Engineer: A tryptophan sits on a helix of our target, Cmr5, a CRISPR type III-B/RAMP module-associated protein from Bacillaceae, and an 84-residue minibinder lies against it.

The target: MKSLDAHYANIALQSIQELEKSDEAFKTSFGSLCHQFPSMVRLNGLRLTVAFYESKKENTAHARYLAGLKAALGVSISANDIPERGAEYRRMTEQALRASIWFKRYAEAILKCSPTSEPVREGDV

The starting binder: VNVSSISAETLIDLIFLLMRKTKDKENIEKLNSAAIQATEIEDEDEDDEDEEEDEEVREKVKKLIKSFIKSNGDDFSELIFSLS

Predicted structure:
């Protein structure tokens, strides 16, 4: 079995590179989700975090993030498919957190996203 | 405070800091390759044999980081010192 980090890094990089042609609003949203996901998992658990992201399906940054995470973990990450408790749930949670660090790293480095958004010029701010 | 051994996580953090500062795709690929190599340093299986292989990888990654910092100016001089 090869390094899990190398696998996660490759998938995360691919996901970020596919977004480089997207508009700035989408890239900013995706970057924000990369920063938020690990914190939400730590506070609310993996299942609730995934359920929240799933609630915003349809060509959203949330859907794109889940697709990338599913590819990295190699399993379904739908809220209904995630074990509720036990060792497998804890392992899946650790794997998701470990993979999410790579998404965060590449979002910061390549998309140039940060926790603090740059203001949008709209004429009245 | 000087540390004779830099953790893999610290090396990866430094690499991503450098990656953020460049827009050159060739440099991004070099830095990414270094980050992937650094992930093999912090293996949960810390046997004596792994430490020897980890040291080789660590030195290779350090060399890449130092080379990149030299090319990009003195803002990173403290990082070079830490890697020594």
């Amino acid at each position: 079995m090869k390094s899990l980090d190398a696998h996660y890094a490759n998938i995360a990089l691919q996901s970020i590179q596919e977004l480089e042609k997207s508009d700035e609003a989408f890239k900013t949203s995706f970057g924000s989700l990369c920063h938020q996901f690990p914190s939400m998992v730590r506070l609310n658990g993996l299942r609730l975090t995934v359920a929240f992201y799933e609630s915003k399906k349809e060509n959203t940054a949330h859907a794109r993030y889940l697709a990338g995470l599913k590819a990295a973990l190699g399993v379904s990450i739908s809220a209904n498919d995630i074990p509720e408790r036990g060792a497998e749930y804890r392992r899946m949670t650790e794997q998701a957190l470990r993979a999410s660090i790579w998404f965060k790293r590449y979002a910061e480095a390549i998309l140039k996203c940060s926790p603090t958004s740059e203001p949008v010029r709209e004429g009245d701010v | 405070v000087n540390v004779s051994s830099i953790s893999a996580e610290t090396l990866i953090d430094l690499i991503f800091l450098l990656m953020r500062k460049t827009k050159d795709k060739e440099n991004i690929e070099k830095l990414n390759s270094a980050a992937i190599q650094a992930t093999e340093i912090e293996d949960e299986d810390e046997d004596d044999e792994d430490e020897e292989e980890d040291e080789e990888v660590r030195e290779k990654v350090k060399k890449l980081i130092k080379s990149f910092i030299k090319s990009n100016g003195d803002d990173f001089s403290e990082l070079i010192f830490s890697l020594s």

Analyst: All structures and binding effects discussed here are predicted by computation, and none is measured. That tryptophan is target W102. Binder helix 1 covers it and target R105, Y106 and A109, while helix 2 reaches across to target D5 and A6.

Engineer: Round 1 mutates the binder with V1->Q and N32->H. V1 has no stable contact, while N32, on helix 2, touches and hydrogen-bonds to target Y106. What happens?

Analyst: The pair is superior by the score and becomes the baseline. H32 keeps that hydrogen bond, adds one to target N10 and packs against target A9, N10 and L13. Binder E29 also bonds to target Q17. Since Q1 stays free, the likelier contributor is the histidine ring bridging target helices.

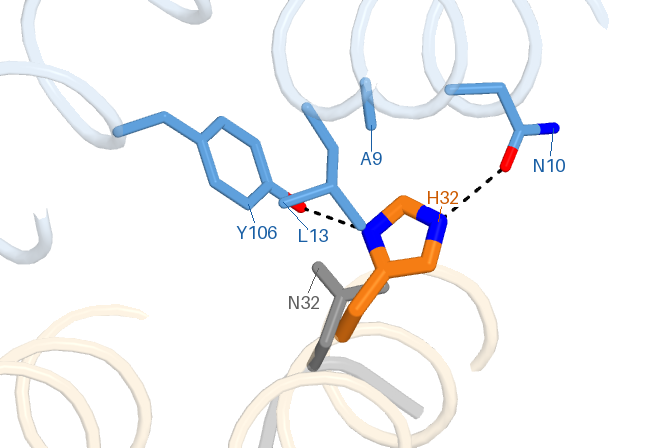
N32->H beside target A9, N10, L13 and Y106, with the old side chain gray, the new one orange and target residues blue. The close-ups each come from a single predicted structure, whose polar contacts are dashed; the text follows the consensus of the predictions, so the two can differ.

Engineer: Round 2 brings S33->E on helix 2, plus the loop mutations D43->R and E49->L. None of the old residues holds a target contact.

Analyst: By the score this is superior, so all three carry forward. R43 rests on target S3 and hydrogen-bonds to the backbone of target M1, while E33 and L49 stay clear. Arginine's reach may explain the gain, though it is not isolated.

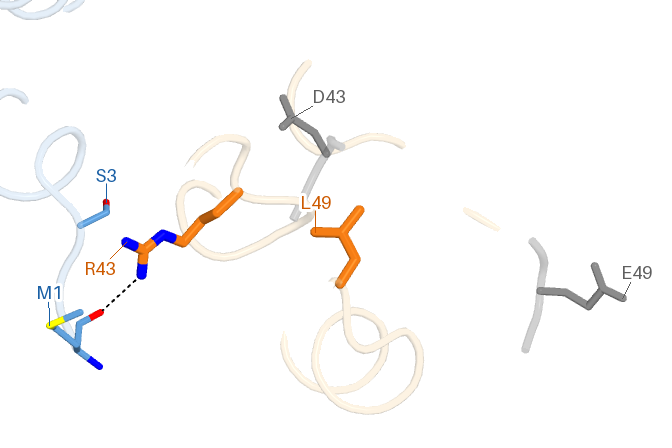
D43->R and E49->L with target M1 and S3, the old binder laid onto the new pose.

Engineer: Round 3 changes helix 1 with I12->V, R20->Y and K21->R. I12 lies against target W102 and R105. R20 touches target A109 and has a backbone hydrogen bond to target K112, which K21 grazes.

Analyst: The result is inferior by the score, and the baseline stays. V12 only brushes its partners, R21 has none, and binder R43 slips off target S3. Y20 keeps the old contacts and adds packing on target K112. Valine may be too short, but the blame could be shared.

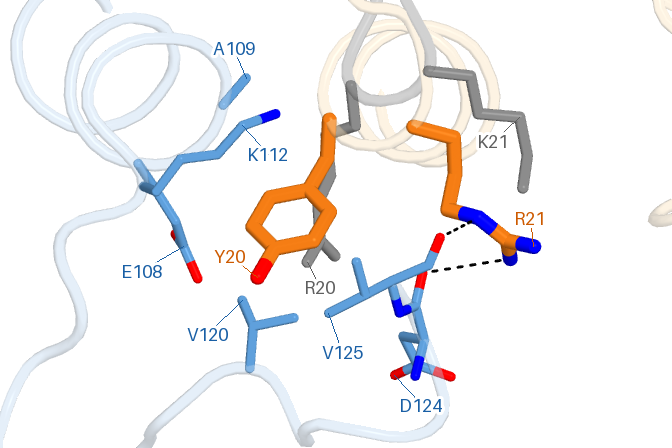
R20->Y and K21->R near target E108, A109 and K112.

Engineer: What about F16->I and R43->Y in round 4? F16, on helix 1, sits against target W102, R105 and Y106, and R43 meets target M1 and S3.

Analyst: They are inferior by the score. I16 loses target W102 and Y43 finds no lasting partner, although binder H32 and A35 gain packing. Losing either the ring at 16 or the arginine's hydrogen bond could account for it.

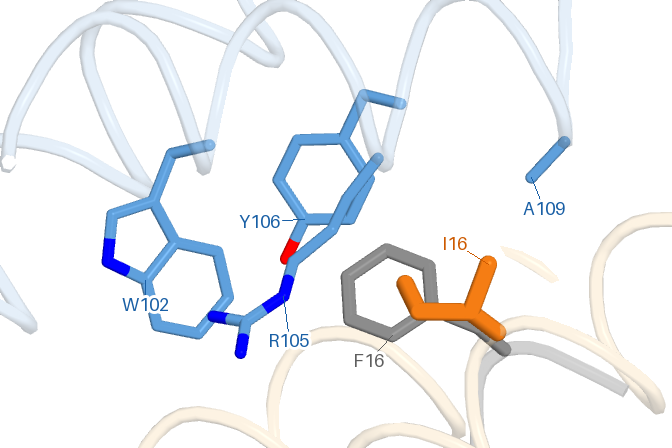
F16->I among target W102, R105, Y106 and A109.

Engineer: Round 5 tries K25->I and E40->Y on helix 2. K25 forms a salt bridge with target E20, and E40 hydrogen-bonds to the backbone of target S3.

Analyst: It comes out about level by the score and is not kept. Both polar links go, as does binder R43's packing, while Y40 settles against target K2 and S3. The new packing may roughly offset the losses.

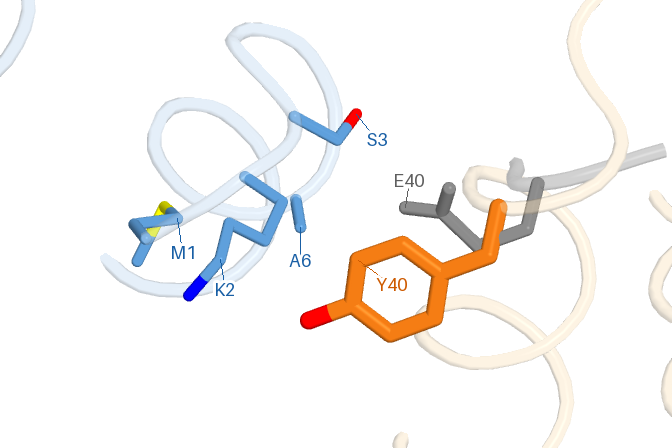
E40->Y beside target M1, K2, S3 and A6.

Engineer: Round 6 has T39->A and D48->G. T39, on helix 2, hydrogen-bonds to target S3 and touches target D5 and W102. D48 is in a loop with no steady partner.

Analyst: This design is superior by the score and is the new baseline. A39 gives up the hydrogen bond but keeps the packing, and G48 stays free. Binder H32, A35 and I36 gain packing on target Y106, W102 and A9, respectively. Plausibly, the smaller side chain lets helix 2 settle closer.

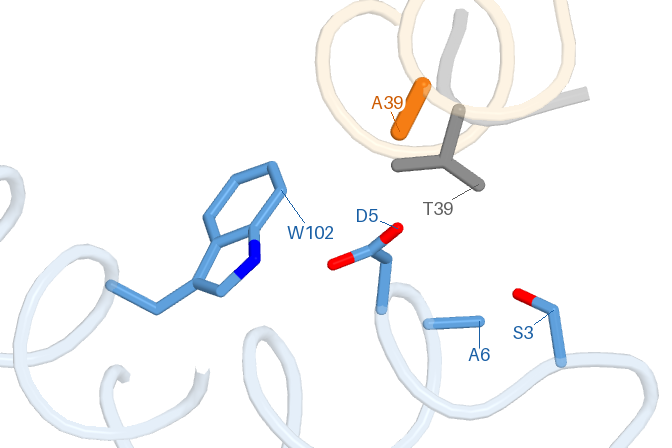
T39->A with target S3, D5, A6 and W102.

Engineer: Round 7 combines E9->Q and I12->V on helix 1 with E55->K on helix 3. Only I12 has a steady contact, now just target R105.

Analyst: By the score, the combination is inferior. V12 still meets target R105, Q9 grazes it, and K55 touches nothing. Removing negative charge near that arginine may cost some attraction, but the contacts do not settle it.

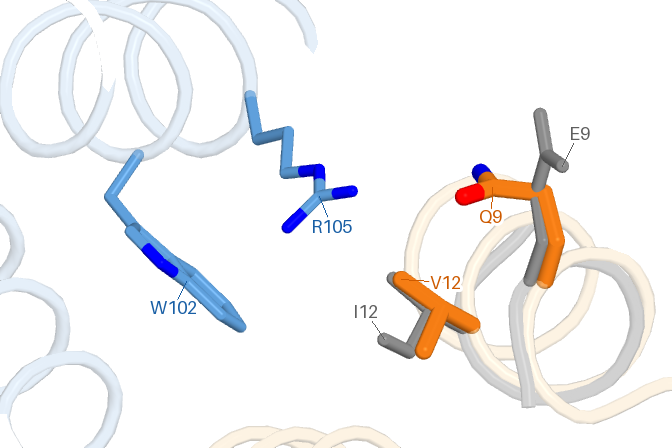
I12->V and E9->Q near target W102 and R105.

Engineer: Round 8 pairs E9->Q with M19->I. E9 has no fixed partner, while M19, on helix 1, lies across target Y106, A109 and I110.

Analyst: That pairing is inferior by the score. Q9 brushes target R105, and I19 keeps target A109 and I110 but loses Y106. Branched isoleucine probably lacks methionine's flexible reach.

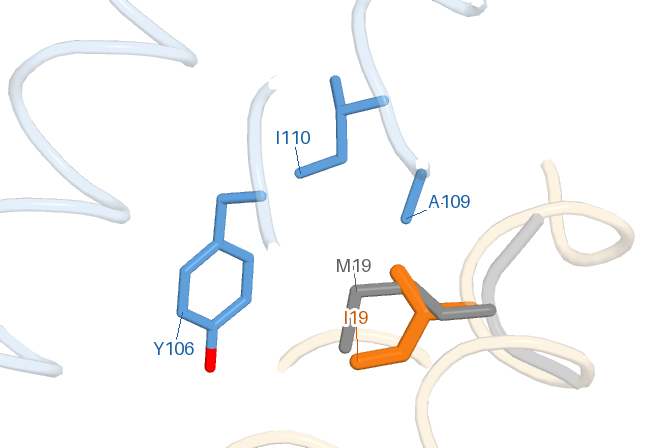
M19->I against target Y106, A109 and I110.

Engineer: And round 9, with E9->Q and the loop mutation D24->S? Neither old residue steadily touches the target.

Analyst: It too is inferior by the score. Q9 skims target R105, and S24 makes no contact. E9->Q is common to three setbacks, which suggests the acid is useful at a distance, although that mutation never appears alone.

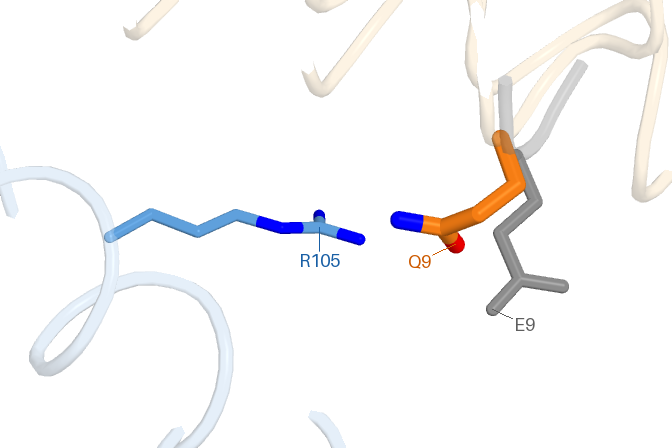
E9->Q beside target R105.

Engineer: Round 10 takes I12->V with S77->D. I12 rests on target R105, and S77, on helix 4, is off the interface.

Analyst: The variant proves inferior by the score. V12 retains the contact and D77 makes none, so no lost partner explains it. The recurring trouble with valine hints that isoleucine's extra carbon matters, for the interface or the binder's own fold.

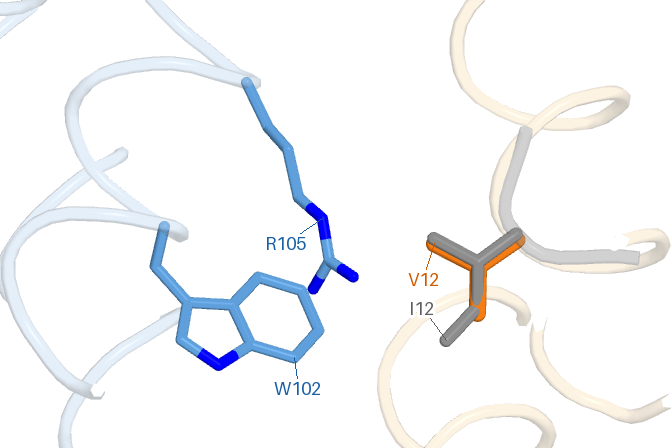
I12->V with target W102 and R105.

Engineer: Round 11 makes R20->N and K25->R. R20 engages target A109 and K112, and K25 pairs with target E20.

Analyst: The score places it as inferior. N20 keeps its contacts and adds a hydrogen bond to the backbone of target A109. R25 loses the salt bridge and merely grazes target Q17. That loss may contribute, though round 5 absorbs it, so shortening binder R20 is also suspect.

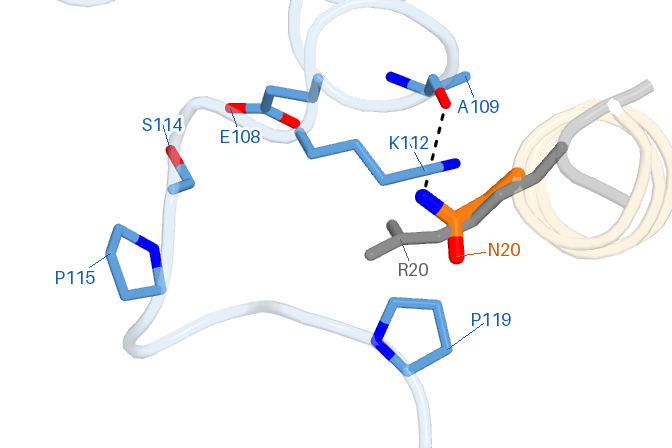
R20->N near target E108, A109, K112, S114 and P115.

Engineer: Round 12 puts E29->H and I36->H on helix 2. E29 lightly touches target L13 and Q17, and I36 covers target A6 and A9.

Analyst: Together they are inferior by the score. H29 loses touch, and H36 trades target A9 for a hydrogen bond to target N10. Binder I12 and A39 gain contacts, but binder A35 leaves target W102 and binder E40 releases target S3. A polar ring may suit this alanine patch poorly and shift the helix.

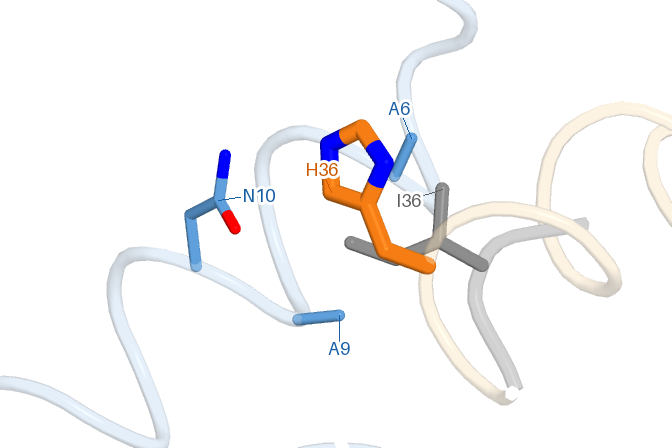
I36->H against target A6, A9 and N10.

Engineer: How do I36->F and A39->V fare in round 13? I36 sits on target A6 and A9, and A39 on target D5 and W102.

Analyst: They are far inferior by the score. V39 keeps its partners, while F36 meets target K2, A6 and N10. Binder I12, H32 and A35 lose packing on target R105, Y106 and W102, respectively. The added bulk probably props the helices away from the target.

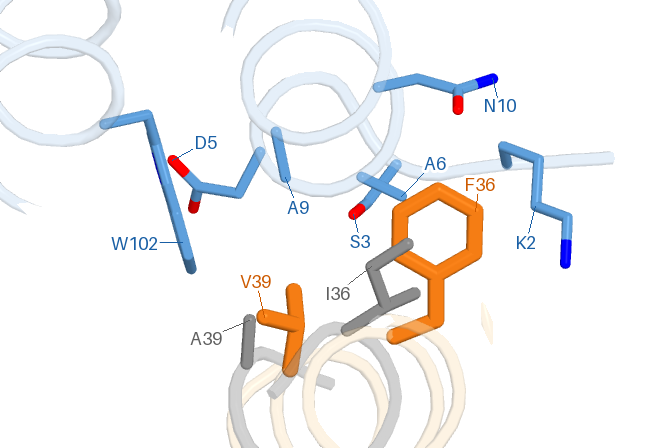
I36->F and A39->V among target K2, D5, A6, A9, N10 and W102.

Engineer: Round 14 uses F16->Y and K21->E. F16 nestles against target W102, R105 and Y106, and K21 brushes target K112.

Analyst: By the score, this is far inferior. Y16 leaves both aromatic partners and lies on target R105, E108 and A109. E21 has no contact, and binder M19 loses target I110. The hydroxyl may be hard to accommodate, and the charge reversal near a target lysine could add to the cost.

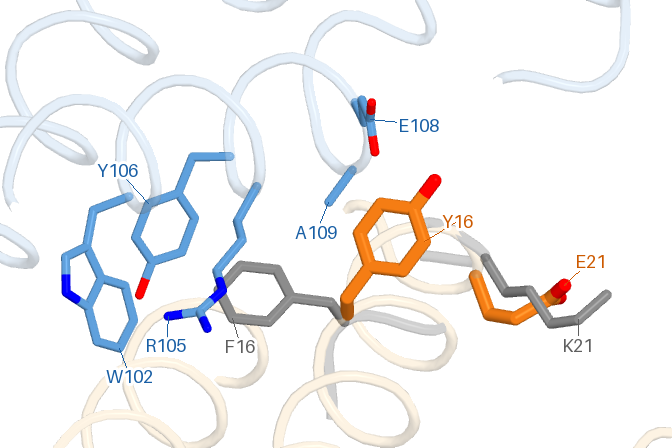
F16->Y and K21->E with target W102, R105, Y106, E108 and A109.

Engineer: Round 15 introduces M19->E and A35->Y. M19 spans target Y106, A109 and I110, and A35, on helix 2, touches target W102.

Analyst: The design is far inferior by the score. No reliable bound arrangement emerges, so new contacts cannot be read. A charge on a nonpolar patch and a large ring in an alanine's space are both plausible causes.

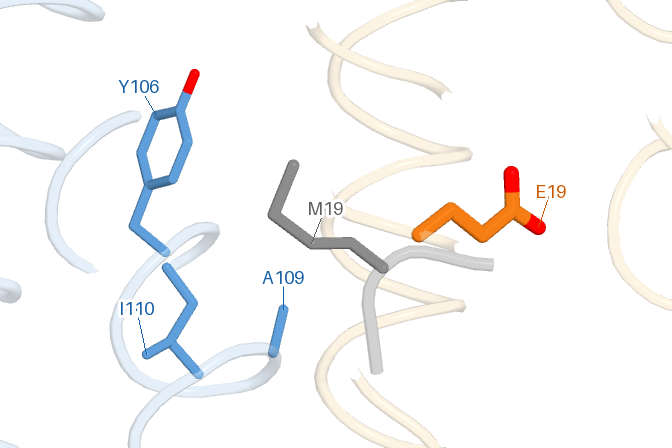
M19->E with target Y106, A109 and I110, the variant laid onto the earlier design's pose.

Engineer: In round 16 we have I12->M and R20->Q. I12 contacts target R105, while R20 touches target A109 and bonds through the backbone to target K112.

Analyst: These come out far inferior by the score. M12 adds target W102, but Q20 loses the backbone bond. Binder H32 also stops packing on target Y106, and binder E40 lets go of target S3. Such scattered losses suggest a shifted pose, which either mutation might cause.

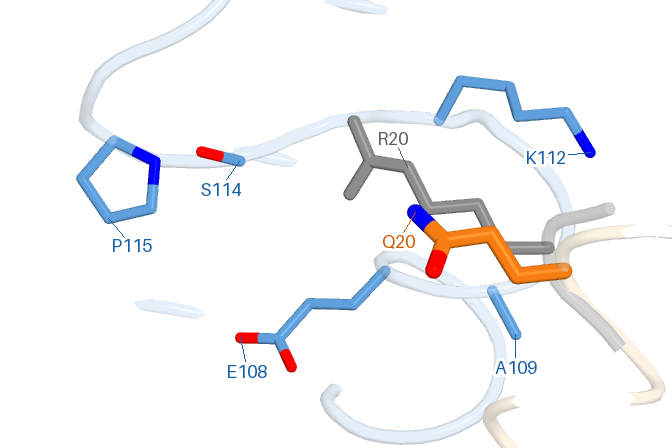
R20->Q near target E108, A109, K112, S114 and P115.

Engineer: Round 17 joins F16->Y to E29->R. F16 lies on target W102, R105 and Y106, and E29 skims target L13 and Q17.

Analyst: Again the outcome is far inferior by the score. Y16 touches target R105, Y106 and A109 but misses W102, and R29 has no partner. Binder R43 gains target R98, while binder M19 loses target I110. Both tyrosine variants lose the tryptophan, strengthening the suspicion that the hydroxyl displaces the ring.

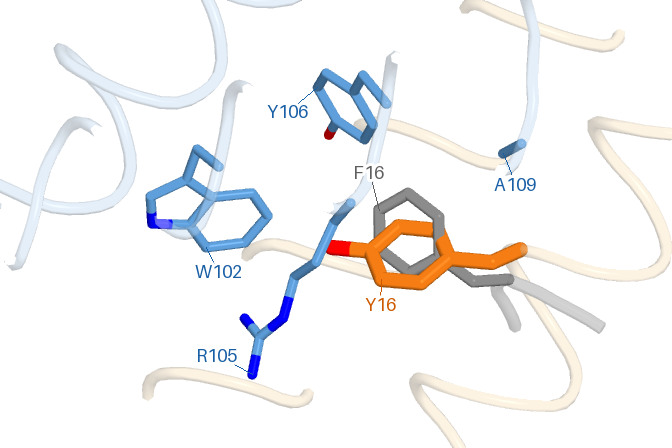
F16->Y among target W102, R105, Y106 and A109.

Engineer: What of H32->M and A39->Y in round 18? H32 packs against target A9, N10, L13 and Y106, hydrogen-bonding to N10 and Y106. A39 faces target D5 and W102.

Analyst: The score marks them far inferior, and the binder has no dependable placement. Methionine cannot replace histidine's hydrogen bonds, and tyrosine probably crowds position 39, but the effects cannot be separated.

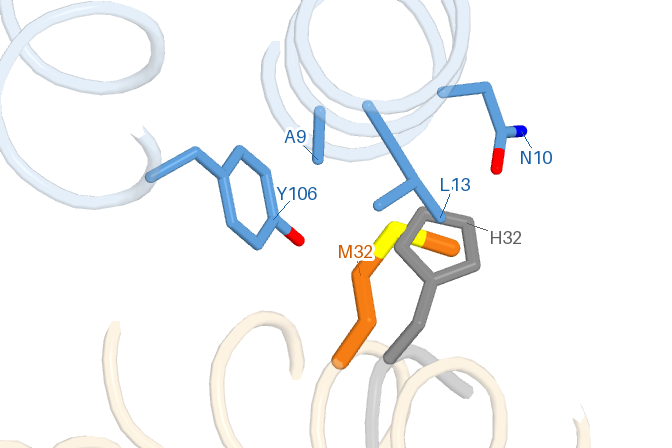
H32->M beside target A9, N10, L13 and Y106.

Engineer: Round 19 makes F16->L and K25->F. F16 contacts target W102, R105 and Y106, and K25 has its salt bridge to target E20.

Analyst: This one is inferior by the score. L16 exchanges target W102 for A109, and F25 swaps the salt bridge for packing on target Q17. Binder D45 pairs with target R98, but binder M19 loses target I110. Every replacement for F16 loses the tryptophan, so phenylalanine's shape seems to matter.

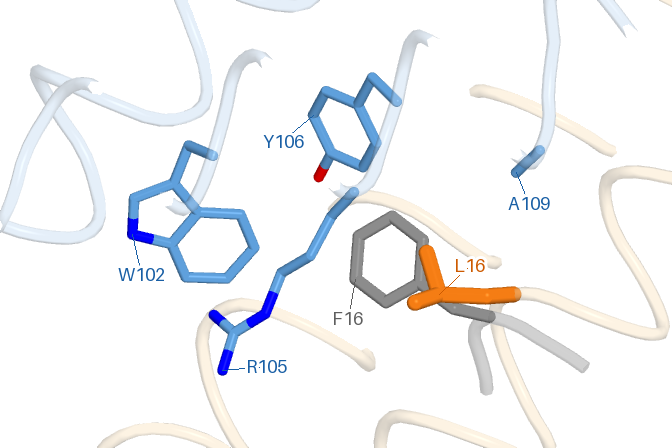
F16->L with target W102, R105, Y106 and A109.

Engineer: Which design is best overall?

Analyst: The baseline from round 6, carrying V1->Q, N32->H, S33->E, T39->A, D43->R, D48->G and E49->L. It is far superior to the start by the score, and its interface is predicted with confidence.

Its sequence: QNVSSISAETLIDLIFLLMRKTKDKENIEKLHEAAIQAAEIEREDEDGLDEEEDEEVREKVKKLIKSFIKSNGDDFSELIFSLS

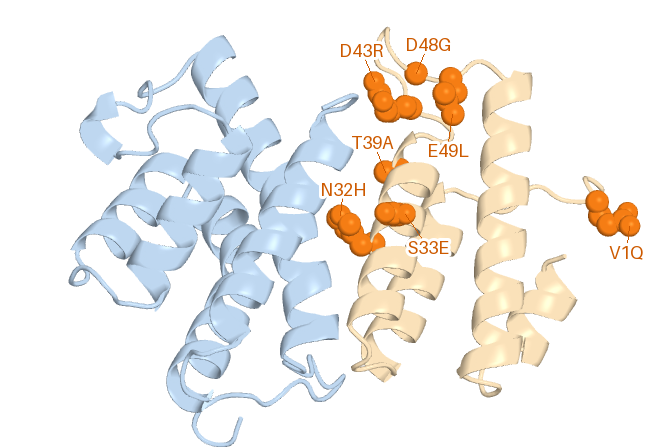
The whole final complex, target pale blue and binder pale orange, with side chains that differ from the start as orange spheres.

Engineer: So what does this target want from a binder?

Analyst: On binder helix 1, the predictions favor nonpolar packing: phenylalanine at 16 against target W102, R105 and Y106, flexible methionine at 19 across target Y106, A109 and I110, and isoleucine at 12. They also favor retaining glutamate at 9 and arginine at 20.

On helix 2, they favor histidine at 32 bonding to target N10 and Y106, small alanines at 35 and 39 against target W102, and isoleucine at 36. Binder K25, E40 and R43 supply polar side chains at the edges.

Because the mutations come in groups, each preference is an inference. The patterns to avoid are replacing binder F16, shortening 12, putting charge at 19, giving up the hydrogen bonds at 32, and adding bulk at 35, 36 or 39.